Antibody Fv designs against KmtR

The target is the HTH-type transcriptional regulator KmtR from an unclassified Streptomyces.

Target sequence: MFALLADSTRLHLLWLLAQEEADVGTLSELCAASRTGVSQHLAKLRLAGLVDTRREGRHVVYRLTDGHLRRLVIEALSHADHRVTGAAAHD

Starting Fv, numbered sequentially along each chain: VH: EVQLVESGGGVVQPGGSLRLSCAASGFILGNVSMHWVRQAPGKGLEWVSVINFIGGKTYYADSVKGRFSISRDDSKNSLYLQMNSLRTEDTALYYCAKSYLLLDPETGRLNYLLGVWGQGTTVTVSS VL: QSVLTQPPSASGTPGQRVTISCSGSSSNIGSYYVNWYQQLPGTAPKLLIYSNNRRPSGVPDRFSGSKSGTSASLAISGLQSEDEADYYCAAADNSGGDVFGGGTKLTVL

Structure prediction before any mutation:
Amino acid sequence: MFALLADSTRLHLLWLLAQEEADVGTLSELCAASRTGVSQHLAKLRLAGLVDTRREGRHVVYRLTDGHLRRLVIEALSHADHRVTGAAAHD
Amino acid sequence: EVQLVESGGGVVQPGGSLRLSCAASGFILGNVSMHWVRQAPGKGLEWVSVINFIGGKTYYADSVKGRFSISRDDSKNSLYLQMNSLRTEDTALYYCAKSYLLLDPETGRLNYLLGVWGQGTTVTVSS
Amino acid sequence: QSVLTQPPSASGTPGQRVTISCSGSSSNIGSYYVNWYQQLPGTAPKLLIYSNNRRPSGVPDRFSGSKSGTSASLAISGLQSEDEADYYCAAADNSGGDVFGGGTKLTVL
């Protein structure tokens, strides 16, 4: 689990998926990362049970597996960068 | 697919109050950061307020601090702007906008990306 | 009283290249990404360039952005009549919100 979160691109993907489900094309665009690289990271996250998928037409849409993971991702990244919380105290 | 529909605009006297609404569809509003941006007639865009997806933290432009309050209702998938003590300079077309919060991997700083905008609702403050 | 400074107008002829400048400070453009929004007459703004120089799907490659220090620039090559619009730069700032430029009205002659 924590080793999967040590990669900065995988953290970006989890951060974006905490906001909205998305396909590989959208995630590649928003992360400024190659489609192949994003697919490989998503495969690792899916194997670890952190994301799952559904088909929407010809696109595969990724999402976080549950709300507890979403909360964990937000708390981890918010704590590491206090500017996300608007310079609020450690809430 | 993704849509934002503002409502609640109207004509009001200086010192009055008005509550704007923004109904969202195609995404979960409480999971993203949401903004109000206004445009006075014949003028440019002015950012008004944001509610952050993390804990509902709110930020306001100096021109509206203490008078405007942004909020959301997750059960209705809706964003609100409560406007009090209205002034003639608040006359504008008010847009709601959905943003991603993007991470700059080199600095760790977070950046708004206003990707989806509504068509706006008009507020006129006049005697 | 826009926080970011843009020229109020710009013009060019079809096929030409036009640039629109955006000047800020270390508390906004110097620290954060610059985005550009296009507003066609009578419509809501739409995202044109994000993260300094990236184009969303559907934006022609004749639009490009750049950033240096506390300044940013939008370039439009191969100018077309449908490019006649208002253009706004924007960035986050240290106060937790966003700031916009005053806008540039582009006229295609």

All structures and binding outcomes described here are computational predictions, and none comes from an assay.

Round 1. The variant with heavy-chain p.Tyr59Glu and p.Arg109Gln and light-chain p.Pro56Lys shows reduced predicted binding relative to its parent, the best design so far. The original residues only graze the target: Tyr59 at Thr85 and Ala87, Arg109 at Asp81, and Pro56 at Glu29. Each replacement alters charge, but the variant cannot be placed reliably, so the cause is unclear.

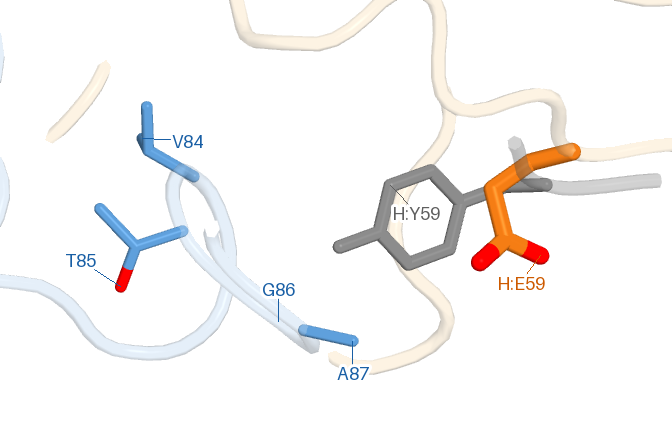
Heavy-chain p.Tyr59Glu near target Thr85 and Ala87, with the old side chain gray, the new one orange and target residues blue. Dashes in these pictures mark polar contacts in a single prediction; only those that persist from model to model count as bonds in the text.

Round 2. Carrying heavy-chain p.Lys57Phe and light-chain p.Tyr32Glu, the modelled complex appears less stable than the parent's. Neither original residue touches the target consistently, and the new pose is uncertain, so contacts do not explain the decline.

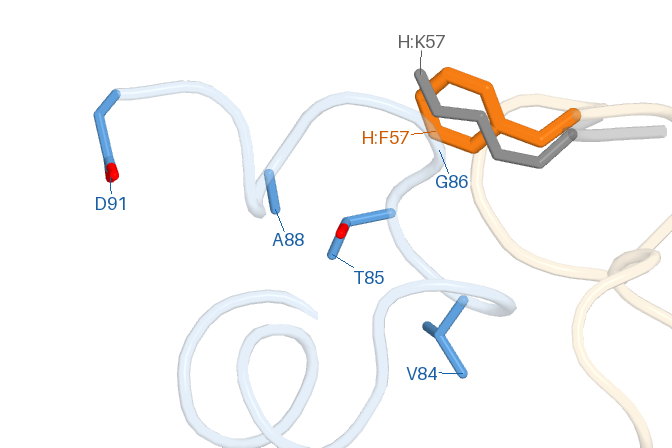
Heavy-chain p.Lys57Phe with target Val84, Thr85 and Gly86.

Round 3. The binder with heavy-chain p.Lys57Pro and p.Leu103Pro is a predicted hit comparable to the parent. Pro57 reaches target Val84, while Pro103 keeps leucine's contact with target His12 and adds Trp15. The pose shifts: heavy-chain Tyr59 engages target Arg83, but heavy-chain Phe53 leaves target Gln19 and heavy-chain Ile54 leaves target Trp15 and Ser78. Gains and losses may cancel, and the parent stays.

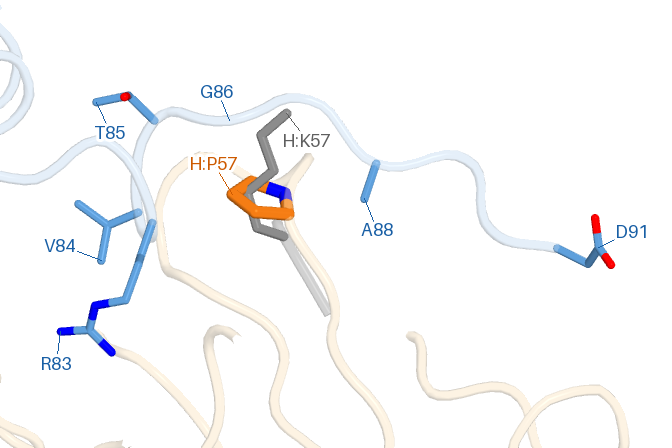
Heavy-chain p.Lys57Pro with target Arg83, Val84 and Thr85.

Round 4. Heavy-chain p.Pro105Leu, in CDR-H3, improves predicted binding. Proline only brushes target His12, whereas leucine rests against target Ser8. Nearby, heavy-chain Leu103 trades target His12 for Trp15 and Leu77. A longer side chain and a freer backbone may let the loop settle onto this hydrophobic helical surface. This variant becomes the parent.

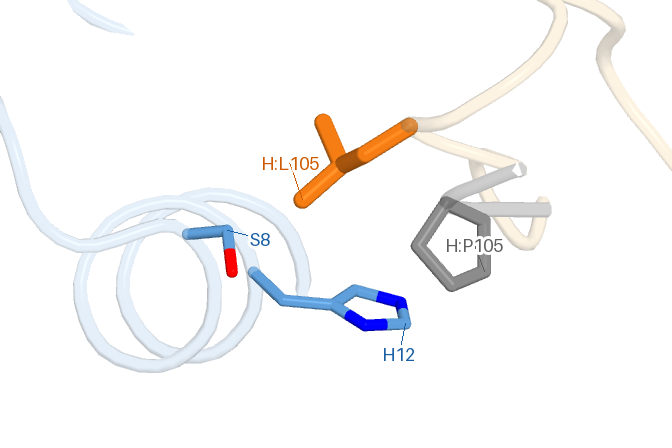
Heavy-chain p.Pro105Leu with target Ser8 and His12.

Round 5. The variant with heavy-chain p.Lys57Asn, p.Leu102Trp and p.Leu110Arg shows greatly reduced predicted binding. In the parent, Lys57 has no lasting contact, Leu102 skims target Trp15, Leu16 and Leu30, and Leu110 lies against target Trp15 and Asp81. No dependable pose emerges. Extra bulk at 102 or charge beside the target's tryptophan could be responsible, but the replacements cannot be separated.

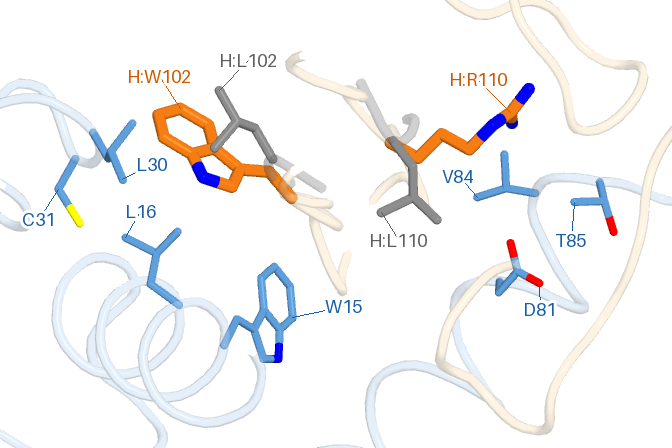
Heavy-chain p.Leu110Arg and p.Leu102Trp with target Trp15, Leu16, Leu30 and Asp81.

Round 6. Carrying heavy-chain p.Leu103Asp, the modelled complex appears far less stable than the parent's. Leucine sits against target Trp15 and Leu77, while the aspartate variant has no well-defined placement. A carboxylate would probably shed water here without finding a polar partner in return.

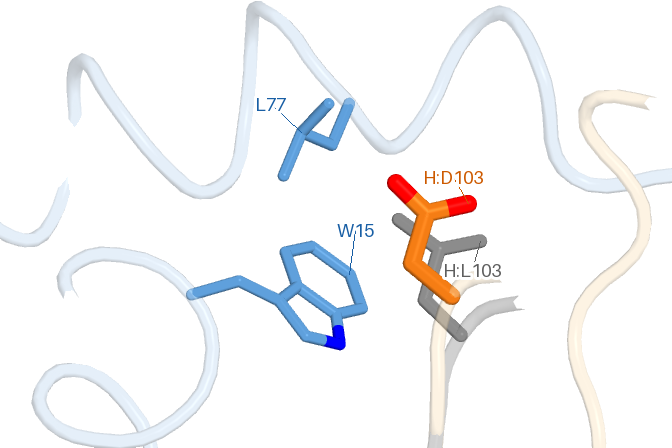
Heavy-chain p.Leu103Asp with target Trp15 and Leu77.

Round 7. The binder with heavy-chain p.Tyr100Lys, p.Gly108Glu and p.Leu113Gly is a much weaker predicted hit than the parent. Tyr100 hydrogen-bonds to target Glu20 and leans on target Leu30. Gly108 and Leu113 lightly touch target Asp81 and Leu30, respectively. The variant's pose is unresolved. Placing glutamate near the target's aspartate, or removing nonpolar cover from its leucine, may hurt, but no replacement is isolated.

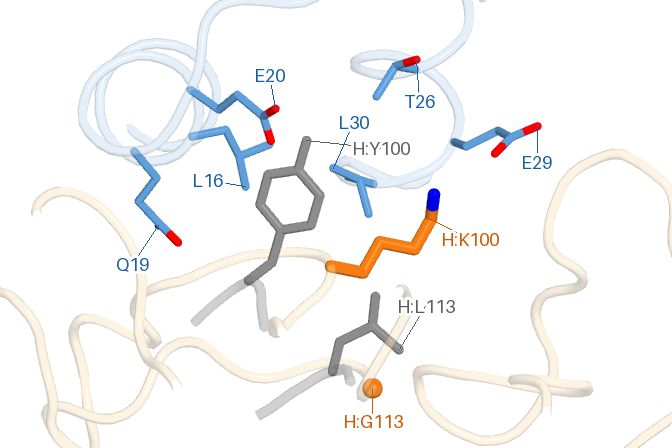
Heavy-chain p.Tyr100Lys and p.Leu113Gly, overlaid on the parent's pose, with target Glu20 and Leu30.

Round 8. Heavy-chain p.Leu110Tyr leaves predicted binding about where it was. Leucine's packing against target Trp15 and Asp81 gives way to glancing contact with target Arg83 and Val84. That packing therefore seems dispensable, at least with an uncharged aromatic substitute. The parent keeps leucine.

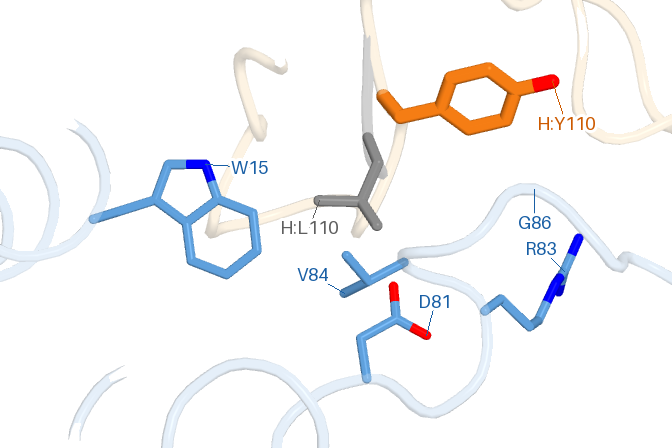
Heavy-chain p.Leu110Tyr with target Trp15, Asp81, Arg83 and Val84.

Round 9. The heavy-chain p.Leu103Ser variant shows greatly reduced predicted binding. Leucine's seat on target Trp15 and Leu77 is replaced by a pose too uncertain to interpret. Serine is neutral, so charge alone is unlikely to explain round 6. Together with the tolerated proline of round 3, this suggests that position 103 needs a nonpolar side chain.

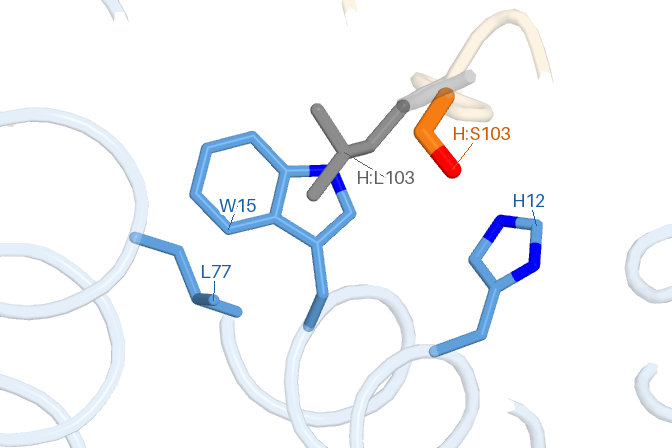
Heavy-chain p.Leu103Ser, overlaid on the parent's pose, with target His12, Trp15 and Leu77.

Round 10. Carrying heavy-chain p.Tyr100Val and light-chain p.Arg54Tyr, the modelled complex appears more stable than the parent's. Valine gives up the hydrogen bond to target Glu20 and only brushes target Leu16, Gln19 and Leu30. Light-chain Tyr54 contacts target Ala32, as arginine does. These contacts do not account for the gain, though the hydrogen bond appears unnecessary. Both replacements carry forward.

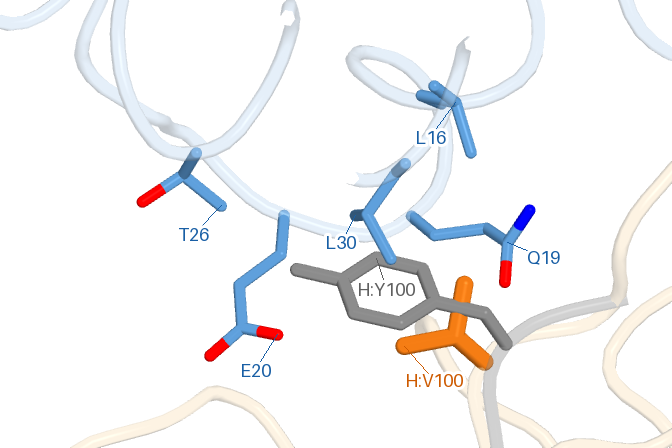
Heavy-chain p.Tyr100Val with target Leu16, Gln19, Glu20 and Leu30.

Round 11. The binder with light-chain p.Tyr50Phe, a framework replacement, is a stronger predicted hit than the parent. Removing the hydroxyl costs a hydrogen bond to the backbone of target Glu29, but the ring still lies against that residue and now meets target Leu30. Nonpolar packing seems to suit this spot better than the polar bond. Heavy-chain Tyr59 also gains a hydrogen bond to the backbone of target Arg83. Phe50 is kept.

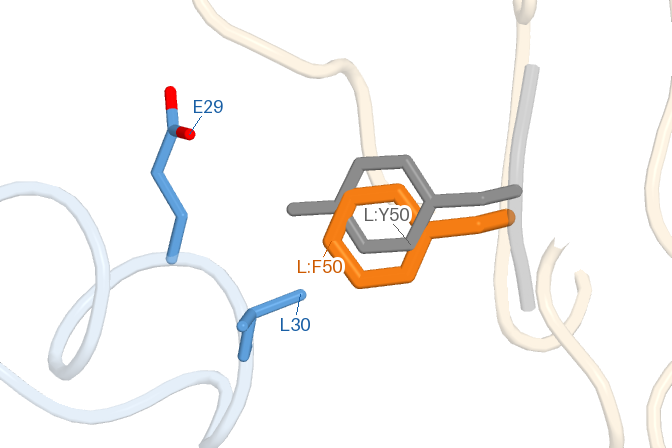
Light-chain p.Tyr50Phe with target Glu29 and Leu30.

Round 12. Heavy-chain p.Ser33Ala with light-chain p.Asn52Asp and p.Tyr54Arg makes little difference to predicted binding. Positions 33 and 52 have no persistent target contact before or after. The restored Arg54 meets target Ala32 just as tyrosine does, while heavy-chain Leu110 slips off target Trp15. Position 54 looks tolerant, although opposing effects could be hidden. The parent is unchanged.

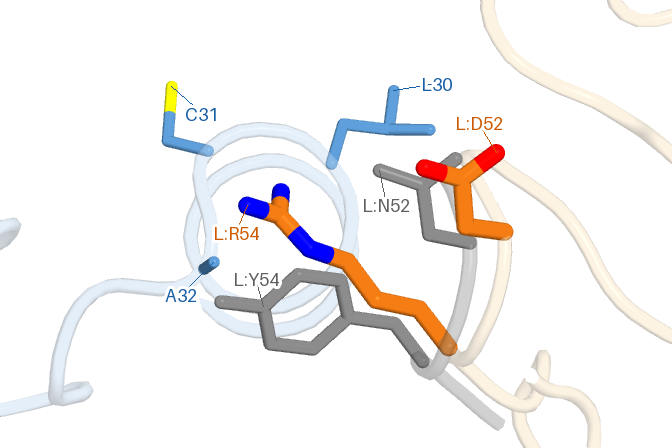
Light-chain p.Tyr54Arg and p.Asn52Asp with target Leu30, Cys31 and Ala32.

Round 13. The variant with heavy-chain p.Ser33Ala and p.Leu101Met and light-chain p.Asn52Asp shows improved predicted binding. Met101 keeps leucine's backbone hydrogen bonds to target Trp15 and Gln19 and its packing on Trp15. Ala33 and Asp52 again form no steady contact. The pose shifts, and heavy-chain Ile54, Tyr59 and Leu110 lose interactions with target Ile74, Arg83 and Asp81, respectively. The contacts leave the improvement unexplained, and all three replacements enter the parent.

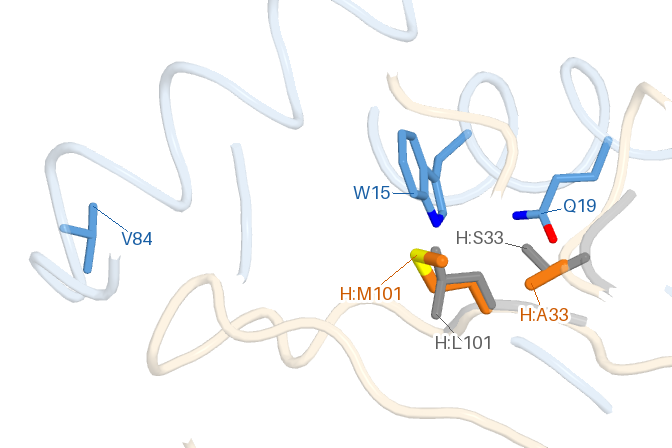
Heavy-chain p.Leu101Met and p.Ser33Ala with target Trp15, Gln19 and Val84.

Round 14. Carrying heavy-chain p.Met101Leu and light-chain p.Asn94Ser, the modelled complex appears about as stable as the parent's. Leucine makes the same contacts with target Trp15 and Gln19 as methionine, and Ser94 adds a faint touch on target Ala89. Either hydrophobic residue seems adequate at 101, which cautions against crediting methionine for round 13. The parent is retained.

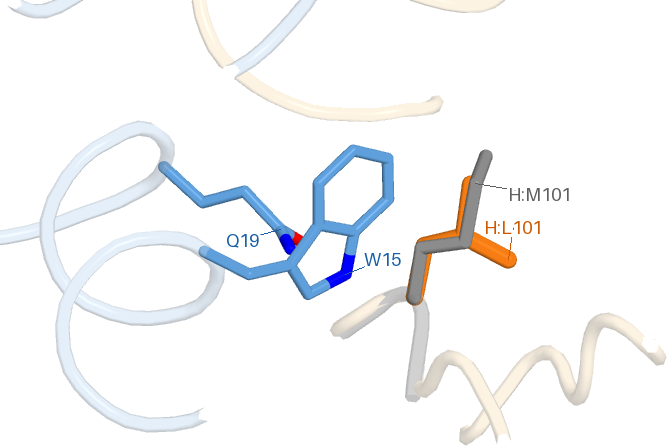
Heavy-chain p.Met101Leu with target Trp15 and Gln19.

Round 15. The binder with heavy-chain p.Asn31Leu, p.Ser99Ile and p.Leu105Ile is a much weaker predicted hit than the parent. Asn31 rests on target Gln19 and Arg70, hydrogen-bonding to Arg70 through both backbone and side chain. Ser99 grazes target Gln19, and Leu105 covers target Ser8 and His12. The variant cannot be positioned with confidence. Leucine cannot supply asparagine's side-chain bond, a plausible cause, but either branched isoleucine could also disturb CDR-H3.

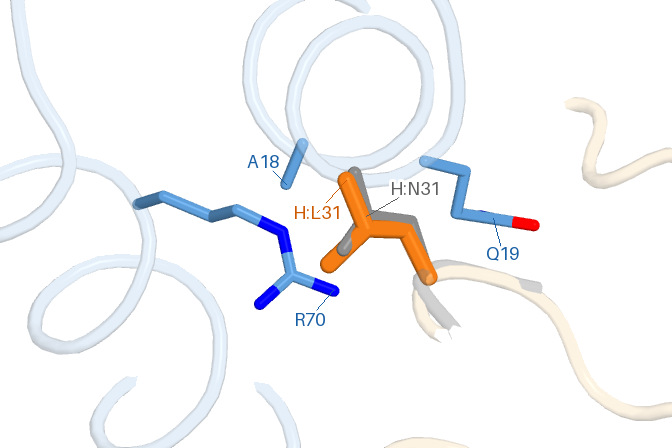
Heavy-chain p.Asn31Leu, overlaid on the parent's pose, with target Ala18, Gln19 and Arg70.

Round 16. Heavy-chain p.Val32Trp with light-chain p.Gly96Val sharply impairs predicted binding. Val32 sits against target Gln19, whereas tryptophan contacts and hydrogen-bonds to target Glu20. The pose moves, and heavy-chain Asn31 loses its packing on target Arg70. The large ring may displace CDR-H1, though light-chain Val96, which like glycine has no steady target contact, could act indirectly. Neither replacement is kept.

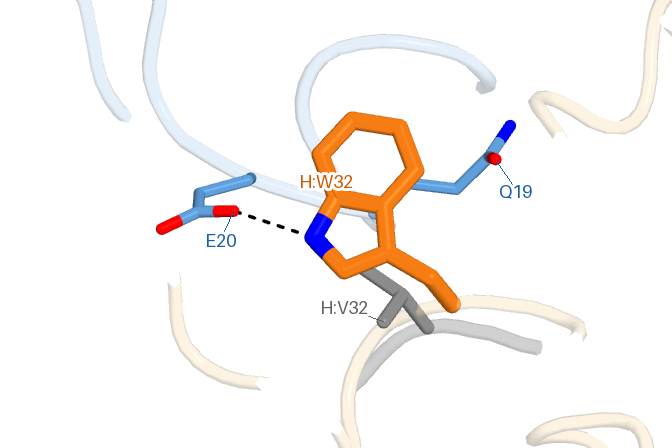
Heavy-chain p.Val32Trp with target Gln19 and Glu20.

The best design is the round 13 variant, predicted to bind far better than the start and modelled with a confident interface. It carries heavy-chain p.Ser33Ala, p.Tyr100Val, p.Leu101Met and p.Pro105Leu, and light-chain p.Tyr50Phe, p.Asn52Asp and p.Arg54Tyr.

Final sequence: VH: EVQLVESGGGVVQPGGSLRLSCAASGFILGNVAMHWVRQAPGKGLEWVSVINFIGGKTYYADSVKGRFSISRDDSKNSLYLQMNSLRTEDTALYYCAKSVMLLDLETGRLNYLLGVWGQGTTVTVSS VL: QSVLTQPPSASGTPGQRVTISCSGSSSNIGSYYVNWYQQLPGTAPKLLIFSDNYRPSGVPDRFSGSKSGTSASLAISGLQSEDEADYYCAAADNSGGDVFGGGTKLTVL

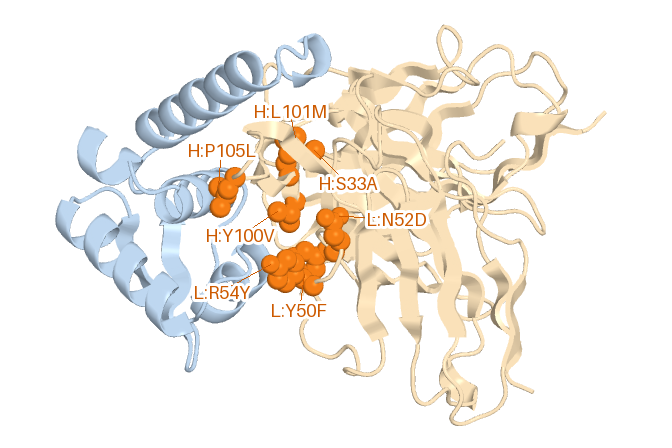
The whole final complex, with the target pale blue, the binder pale orange and side chains that differ from the start as orange spheres.

The predictions favor a hydrophobic CDR-H3 laid along the target's helices around Trp15. The clearest need is a nonpolar heavy-chain residue 103, with leucine meeting target Trp15 and Leu77. Heavy-chain 105 favors leucine over proline beside target Ser8 and His12, and heavy-chain 101 accepts leucine or methionine, its backbone bonding to target Trp15 and Gln19. Target Leu30 is covered by heavy-chain Leu102 and light-chain Phe50, the latter preferred to tyrosine. Heavy-chain 110 and light-chain 54 look more permissive.

The final model also retains contacts never tested singly. Heavy-chain Phe53 lies on target Trp15, Gln19 and Ile74, heavy-chain Asn31 bonds to target Arg70, heavy-chain Lys98 forms a salt bridge with target Glu20, and light-chain Ser57 bonds through its backbone to target Glu29. The predictions argue against small polar or acidic side chains at heavy-chain 103. More tentatively, since these replacements come in combinations, they disfavor tryptophan at heavy-chain 32 or 102, added charge at heavy-chain 100, 108 or 110, and loss of the Asn31 amide.